Mutational analysis of a nanobody designed against a Nocardioides sigma-70 region 2 protein

The surface covered by the binder consisted of a helical face, where small and aliphatic side chains lay among basic ones, and an adjoining loop bearing a glutamate, an arginine and a cysteine. It belonged to an RNA polymerase sigma-70 region 2 domain-containing protein from Nocardioides. All structures and effects on binding described here were calculated, and none was measured.

The target sequence, possibly a single domain of that protein, was: MPQMASGRAPVALRAVSGDERRHDELEHLLVRSGRGDVDAFTELYDHLAPRVFGLVTRLVPDPAASEAITCEAFVDAWRRSASYDPERCSATAWVLVVAHRLAVRAARA

The starting binder, a nanobody of 126 residues, was: QVQLVESGGGLVQPGGSLRLSCAASGSLFEYLSSGWYRQAPGKQRELVAHITSRGRTKYADSVKGRFTISRDNAKNTVYLQMNSLKPEDTAVYYCNEALLLPLGGLPRDGEGVNSWGQGTQVTVSS

Folding the sequences together gives this model.
Amino acid sequence: MPQMASGRAPVALRAVSGDERRHDELEHLLVRSGRGDVDAFTELYDHLAPRVFGLVTRLVPDPAASEAITCEAFVDAWRRSASYDPERCSATAWVLVVAHRLAVRAARA
Amino acid sequence: QVQLVESGGGLVQPGGSLRLSCAASGSLFEYLSSGWYRQAPGKQRELVAHITSRGRTKYADSVKGRFTISRDNAKNTVYLQMNSLKPEDTAVYYCNEALLLPLGGLPRDGEGVNSWGQGTQVTVSS
Repeated sequence: MPQMASGRAPVALRAVSGDERRHDELEHLLVRSGRGDVDAFTELYDHLAPRVFGLVTRLVPDPAASEAITCEAFVDAWRRSASYDPERCSATAWVLVVAHRLAVRAARA
Repeated sequence: QVQLVESGGGLVQPGGSLRLSCAASGSLFEYLSSGWYRQAPGKQRELVAHITSRGRTKYADSVKGRFTISRDNAKNTVYLQMNSLKPEDTAVYYCNEALLLPLGGLPRDGEGVNSWGQGTQVTVSS
């Protein structure tokens, strides 16, 4: 699984459009990820990782902990991606809700 | 972290209507599915209706055509419009939310809010 590098985007794949990618395009990437498409998941990661990390650092300011939580959220998202159904939730929710739960748990410890 | 507050219950005659509200205090409401559940005296809590963050709905067979679940992201609130109420609808009604709610049961470990709210009583009698 891709690991988030602090302050650096993955070099191998870069999405064409930055913050303007639509929900349906991200959902398509996650559906493809569930079929084993690592390139699709890498592209999804490139789009979502800054937002996820930003959410996590607001709750858990320690950089090492924030990076670990962000990584864990994306690993979880990848492992579960075969069961992803875009009719039930957005791709953003699929990652962000888990990241938020992990961050809240860590902040309380 | 999320607190859920149910309201809108009351006493109504058979055939009457009520609208229940469930206000959520969390910041991730727009990403979550929400569900209404009920528990009649001496019975187990059961799913009544749920709505996904994408707006898809599912209803228990006993309420189809009479109840409508809806959501308002601006108010972090989910609603249950209950029409054509029957005595067997008498129960305490609860809401919950999770990324994915089970289609035929209660939220499971790690899926819903840590604890249920107090609920809102609906009583249908003459």

Numbering runs sequentially along each chain and follows no antibody scheme. At the outset, the binder's CDR1 lay against the helix carrying target residues T92 to H100, CDR2 met the target's E87–C89 loop, and CDR3 touched both. Each candidate was made from the working design, the best obtained up to that point, and compared with it. Mutations always refer to the binder.

The first candidate, Y31→R + L100→D, was predicted to be severely damaging. Y31 in CDR1 had rested on the target's T92, A93 and L96, and L100 in CDR3 on its R88. With both replaced by charged residues, no reliable binding pose emerged. Lost nonpolar packing was a plausible cause, although the two effects could not be separated.

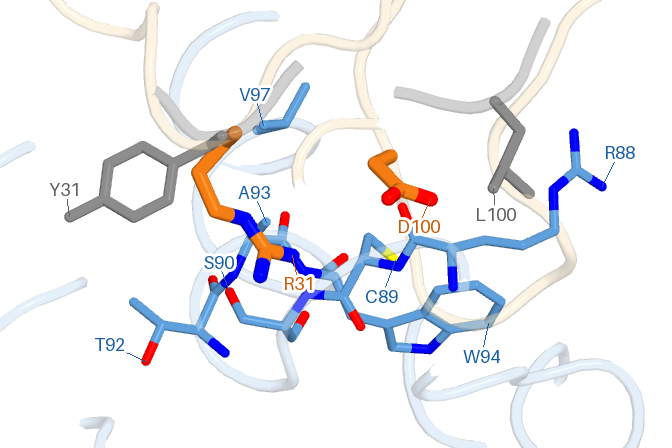
Y31→R + L100→D laid onto the earlier pose near target R88, T92 and A93, with old side chains gray, new ones orange and target residues blue. These views use one predicted model apiece and draw its polar contacts as dashes; the text counts only contacts that most of the models share.

G112→L, in CDR3, was predicted to be highly damaging and left the complex without a dependable pose. The glycine had made no consistent contact with the target, so the contacts did not explain the result.

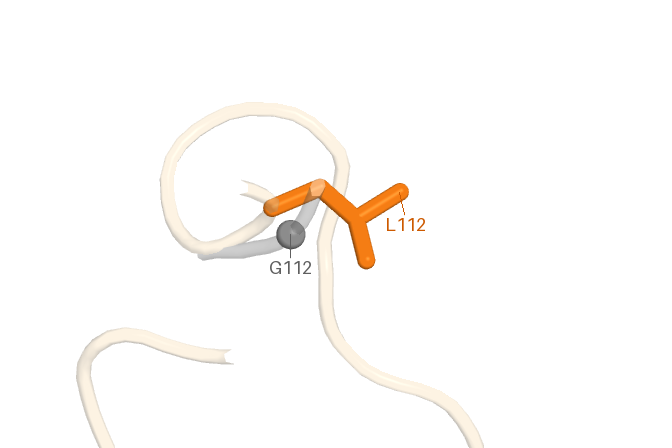
G112→L laid onto the earlier pose, with no target residue near enough to be drawn.

For T52→Y + S53→M + R56→H + L99→W, the predicted effect was severely damaging. In CDR2, T52 had packed against target R88, S53 had hydrogen-bonded to that residue's backbone, and R56 had formed a salt bridge with target E87. L99 in CDR3 had lain on the target's C89, A93 and V97. The binder could no longer be placed with confidence, perhaps because polar bonds were removed just as bulk was added.

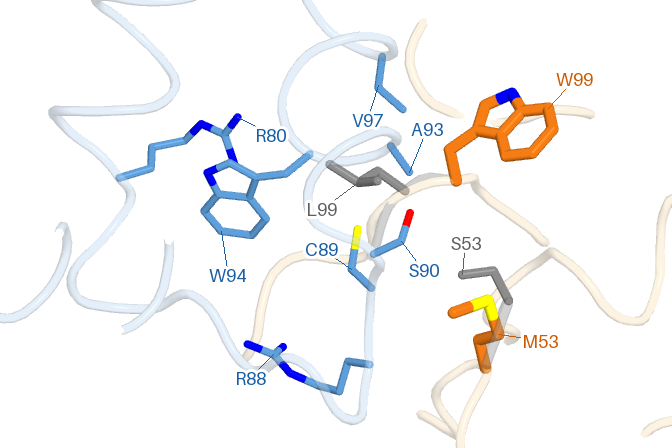
L99→W and S53→M with target R88, C89, A93 and V97.

V113→F, in CDR3, was predicted to be tolerated, with no appreciable change. The valine had lacked a regular partner, whereas the phenylalanine lay against target H100. The pose shifted, adding a hydrogen bond from binder S27 to target R58 and further packing by binder L99 and L100. However, binder L28 left the target's V97 and H100, and Y31 left its A93. Gains and losses apparently cancelled, and the mutation was not kept.

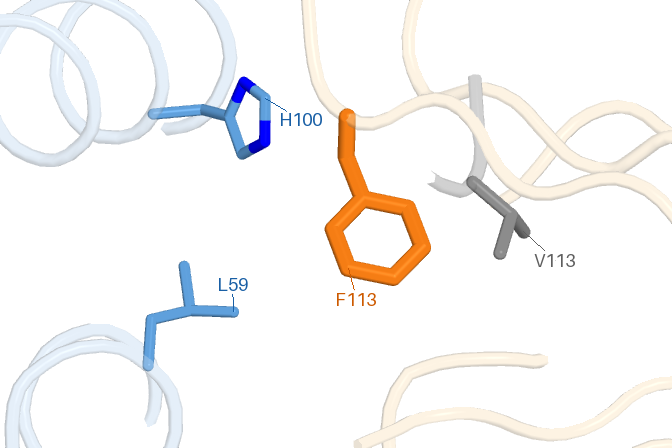
V113→F with target L59 and H100, the old binder laid onto the new pose.

The CDR1 mutation L28→A was predicted to be severely damaging, and no credible pose was found. The leucine had covered target V97 and H100. Alanine offers only a methyl group, which suggested that the interface depended on a longer nonpolar side chain reaching this part of the helix.

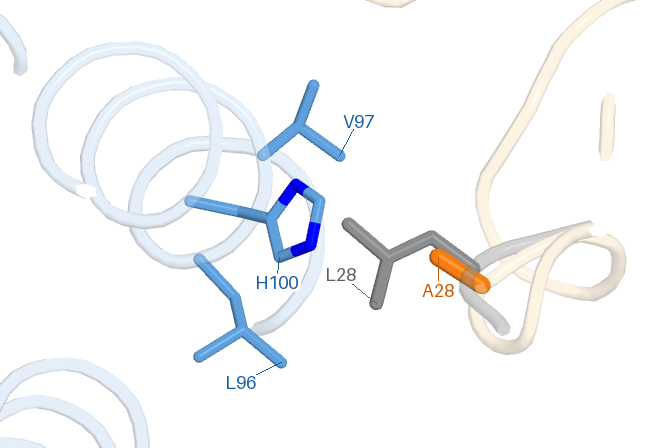
L28→A laid onto the earlier pose, beside target L96, V97 and H100.

The combination L28→W + S33→W + R54→Y + L99→V was predicted to be highly damaging. It altered two leucines that lay on target V97, put a large ring where S33 had only brushed target R88, and removed the salt bridge between R54 in CDR2 and target E27. Any of these could have accounted for the absence of a trustworthy pose.

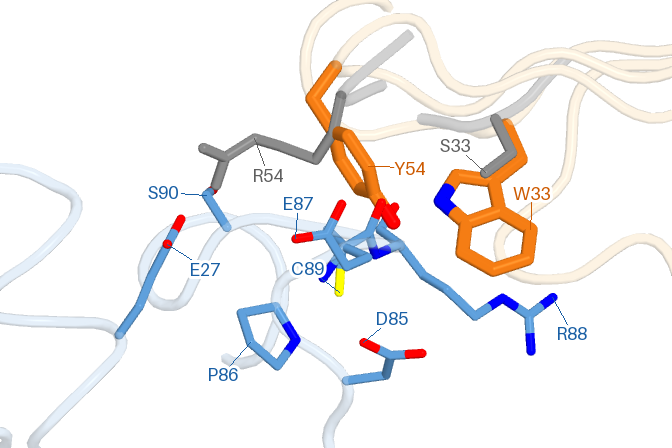
R54→Y and S33→W laid onto the earlier pose, near target E27, E87 and R88.

S53→R was predicted to be severely damaging, leaving the binding mode unresolved. The small serine had hydrogen-bonded to the backbone of target R88. Arginine may have been too long to reproduce that bond, and would have brought positive charge close to a target arginine.

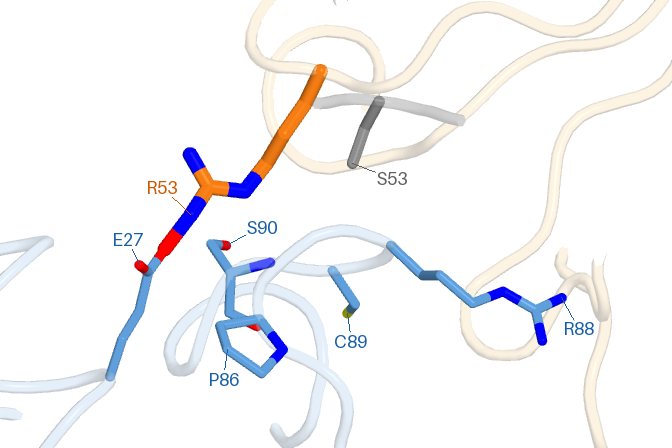
S53→R with target E27, R88 and C89.

S27→G + S33→T + L103→F + G110→N was predicted to be damaging, though less so than the preceding candidate. The original residues had only grazed the target, S27 at H100, S33 and L103 at R88, and G110 at R101. No pose could be assigned confidently, and such marginal contacts did little to explain why.

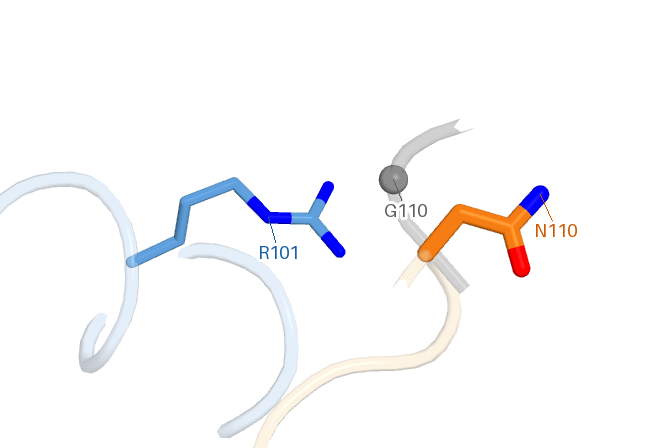
G110→N beside target R101.

For S27→A + L28→F + R56→V + L101→Y, a strongly damaging effect was predicted, again without a reliable pose. S27 had scarcely been involved, but L28 had packed on the target helix, R56 had paired with target E87, and the backbone of L101 in CDR3 had bonded to target R88. Valine could not preserve the salt bridge, and the rings may have fitted poorly, but no cause was isolated.

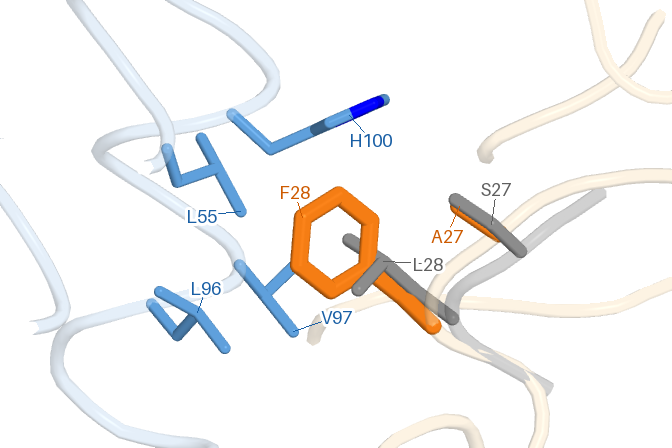
L28→F and S27→A laid onto the earlier pose, near target L55, L96, V97 and H100.

L32→F, in CDR1, was predicted to be severely damaging. The leucine had sat against target V97, and the variant had no convincing pose. Since both side chains are hydrophobic, the size or flat shape of the ring was the likelier problem.

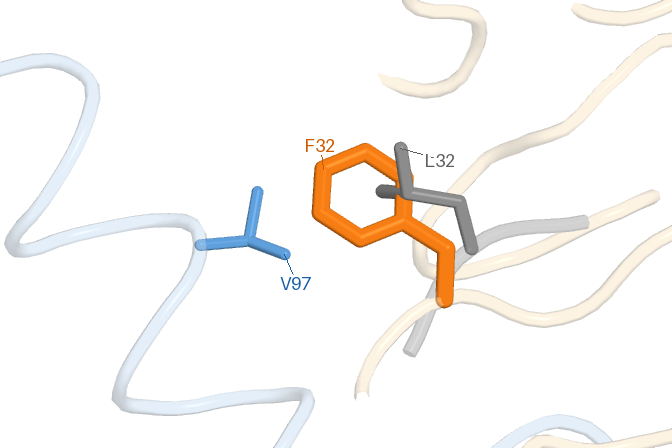
L32→F beside target V97.

The pair L99→F + L101→V was predicted to be highly damaging and gave no dependable complex. L99 had fitted against the target's C89, A93 and V97, while L101 had bonded to its R88 through the main chain. A ring could have disturbed the former fit, or a β-branched residue the latter backbone geometry.

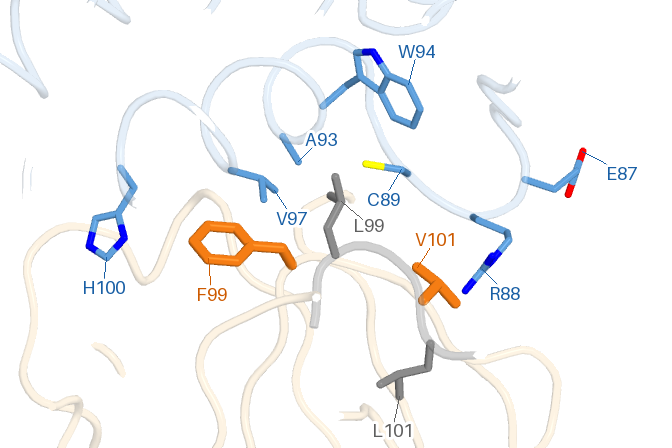
L99→F + L101→V with target R88, C89, A93 and V97.

G110→D, in CDR3, was predicted to be advantageous and entered the working design. The glycine had lightly touched target R101, and the aspartate had no persistent partner, so direct contacts did not account for the gain. A negative charge may have suited this arginine-rich surface at longer range.

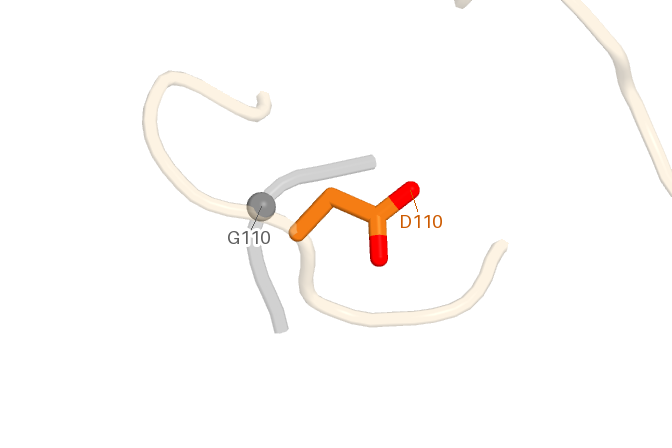
G110→D, with no target residue near enough to be drawn.

L100→F was predicted to be severely damaging. The leucine had packed against target R88, and no reliable pose was found with phenylalanine, suggesting that the ring fitted poorly in this version of the interface.

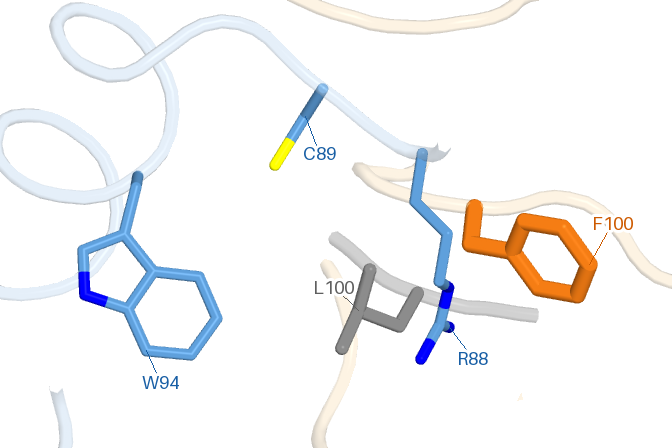
L100→F with target R88, C89 and W94.

L101→K + L103→R was predicted to be advantageous, and both mutations were carried forward. K101 retained the backbone hydrogen bond to target R88, added a bond between the two main chains, and packed against that arginine. R103 also packed against it, where the leucine had made no lasting contact. The long side chains may have provided enough packing to offset the proximity of like charges.

The pose moved at the same time. Binder R54 gained a salt bridge to target D24 and contact with H23, while binder L28 lost target V97. Binder Y31 lost target A93 and exchanged a hydrogen bond to target R51 for packing.

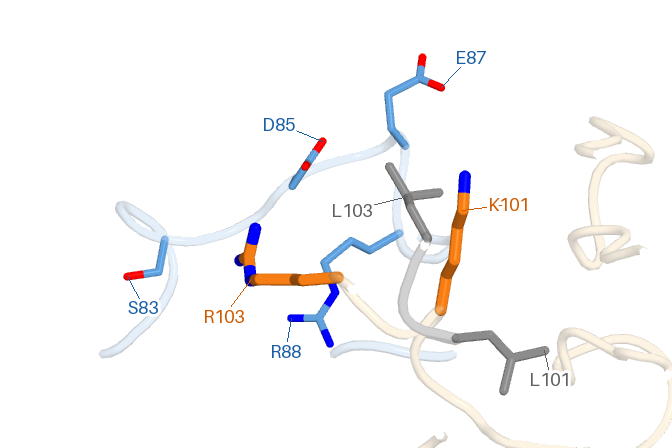
L101→K + L103→R with target D85, E87 and R88, the old binder laid onto the new pose.

G112→L, tested in this new background, was predicted to be damaging. The glycine had only skimmed target V97, whereas the leucine packed on target R101. Binder Y31 and L99 gained target A93 and C89, respectively, but binder R56, L99 and L100 lost target E87, L96 and V97. The new packing apparently did not repay the rearrangement.

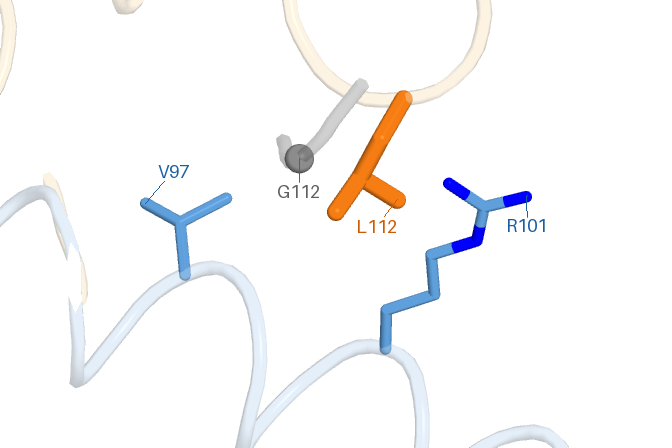
G112→L with target V97 and R101.

S27→W + L99→F + L100→W + E111→Q was predicted to be damaging. W27 spread over the target's L55, R58 and L59, where serine had barely reached R58. F99 added target H100 to the leucine's partners, W100 kept the same partners as before, and Q111 lost a faint contact with target V97. Broader contact thus brought no benefit, possibly because of crowding or the lost negative charge.

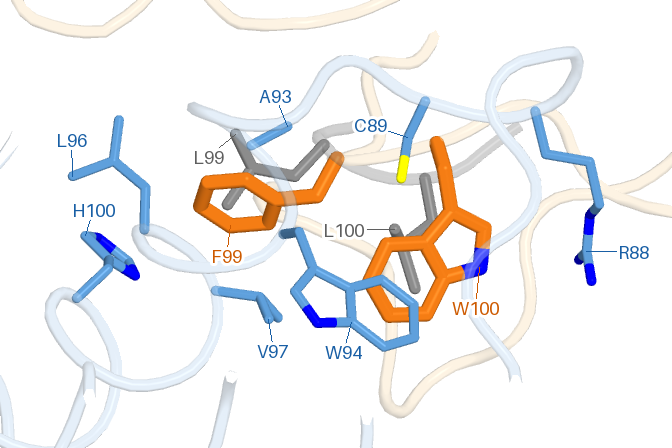
L99→F and L100→W with target R88, C89, V97 and H100.

V113→F was now predicted to be advantageous and was retained. The valine already packed on target H100 in this background, as did the phenylalanine. The ring may have covered the histidine better, but the unchanged partner left the gain largely unexplained.

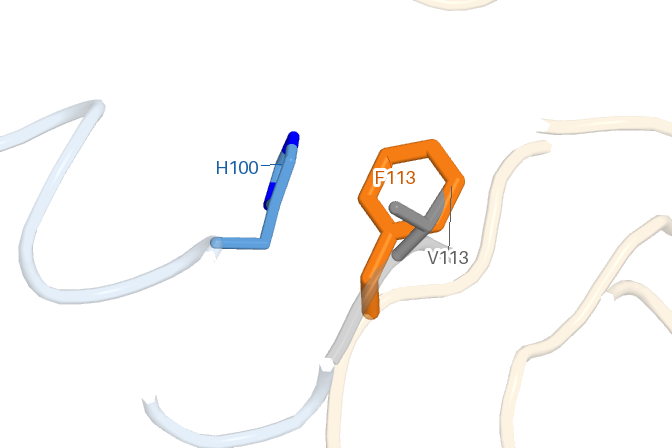
V113→F beside target H100.

S34→Q + R108→D + E111→D + G112→L was predicted to be advantageous, and all four were adopted. D108, previously an arginine without a regular partner, took over the salt bridge to target R88 from position 111. L112 packed on target R101 and bonded to it through the backbone, while position 34 stayed out of steady contact. Binder L99 gained target C89 and W94, Y31 traded target R51 and L55 for A93, and R54 lost target H23. The more acidic CDR3 plausibly suited this basic surface, but no mutation could be credited individually, least of all G112→L, which had been unfavorable alone.

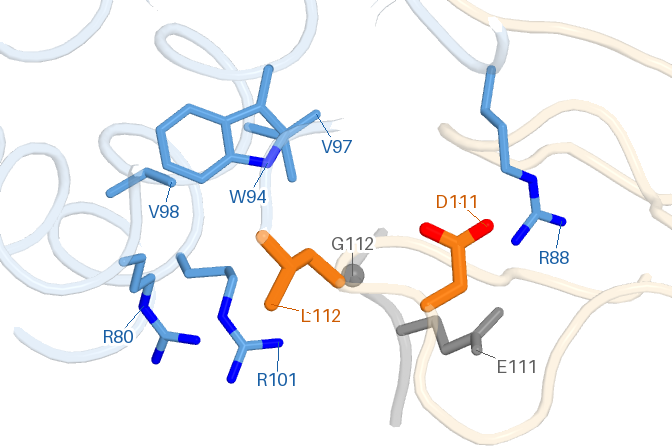
G112→L and E111→D with target R88, V97 and R101.

R103→G was predicted to be severely damaging. The arginine had packed against target R88 despite their shared charge, and without it no reliable pose remained. Lost packing, greater loop flexibility or both probably outweighed any relief of repulsion.

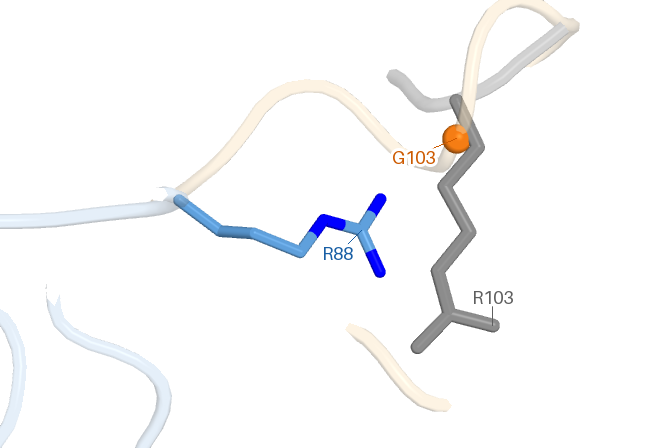
R103→G laid onto the earlier pose, beside target R88.

The best design overall carried S34→Q + L101→K + L103→R + R108→D + G110→D + E111→D + G112→L + V113→F. It was predicted to bind far better than the starting nanobody, with a confidently modelled interface.

Its sequence was: QVQLVESGGGLVQPGGSLRLSCAASGSLFEYLSQGWYRQAPGKQRELVAHITSRGRTKYADSVKGRFTISRDNAKNTVYLQMNSLKPEDTAVYYCNEALLKPRGGLPDDDDLFNSWGQGTQVTVSS

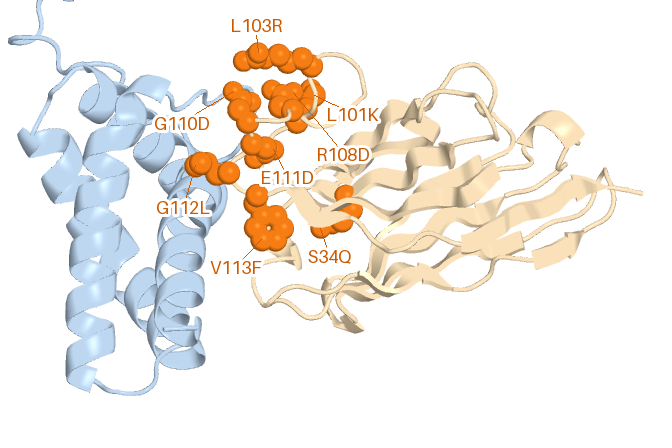
The final complex, with the target pale blue, the binder pale orange and side chains that differ from the start as orange spheres.

The predictions favored nonpolar cover for the target's helical face. Binder L28 lay on target L55, L96, V97 and H100, Y31 on T92, A93 and L96, and L99 on C89, A93, W94 and V97. They also favored surrounding target R88 from CDR3, with leucine packing at 100, backbone hydrogen bonds from K101, a long side chain at 103 and an acidic partner at 108. Aspartate at binder position 110 helped without direct contact. Binder F113, finally on target V97, was favored only in a later background, and L112, on target R101, only alongside other mutations. The predictions argued against shortening binder L28 or R103, placing arginine at 53, and introducing rings at 32 or 100. No candidate that replaced L99 fared well, although it was never mutated alone.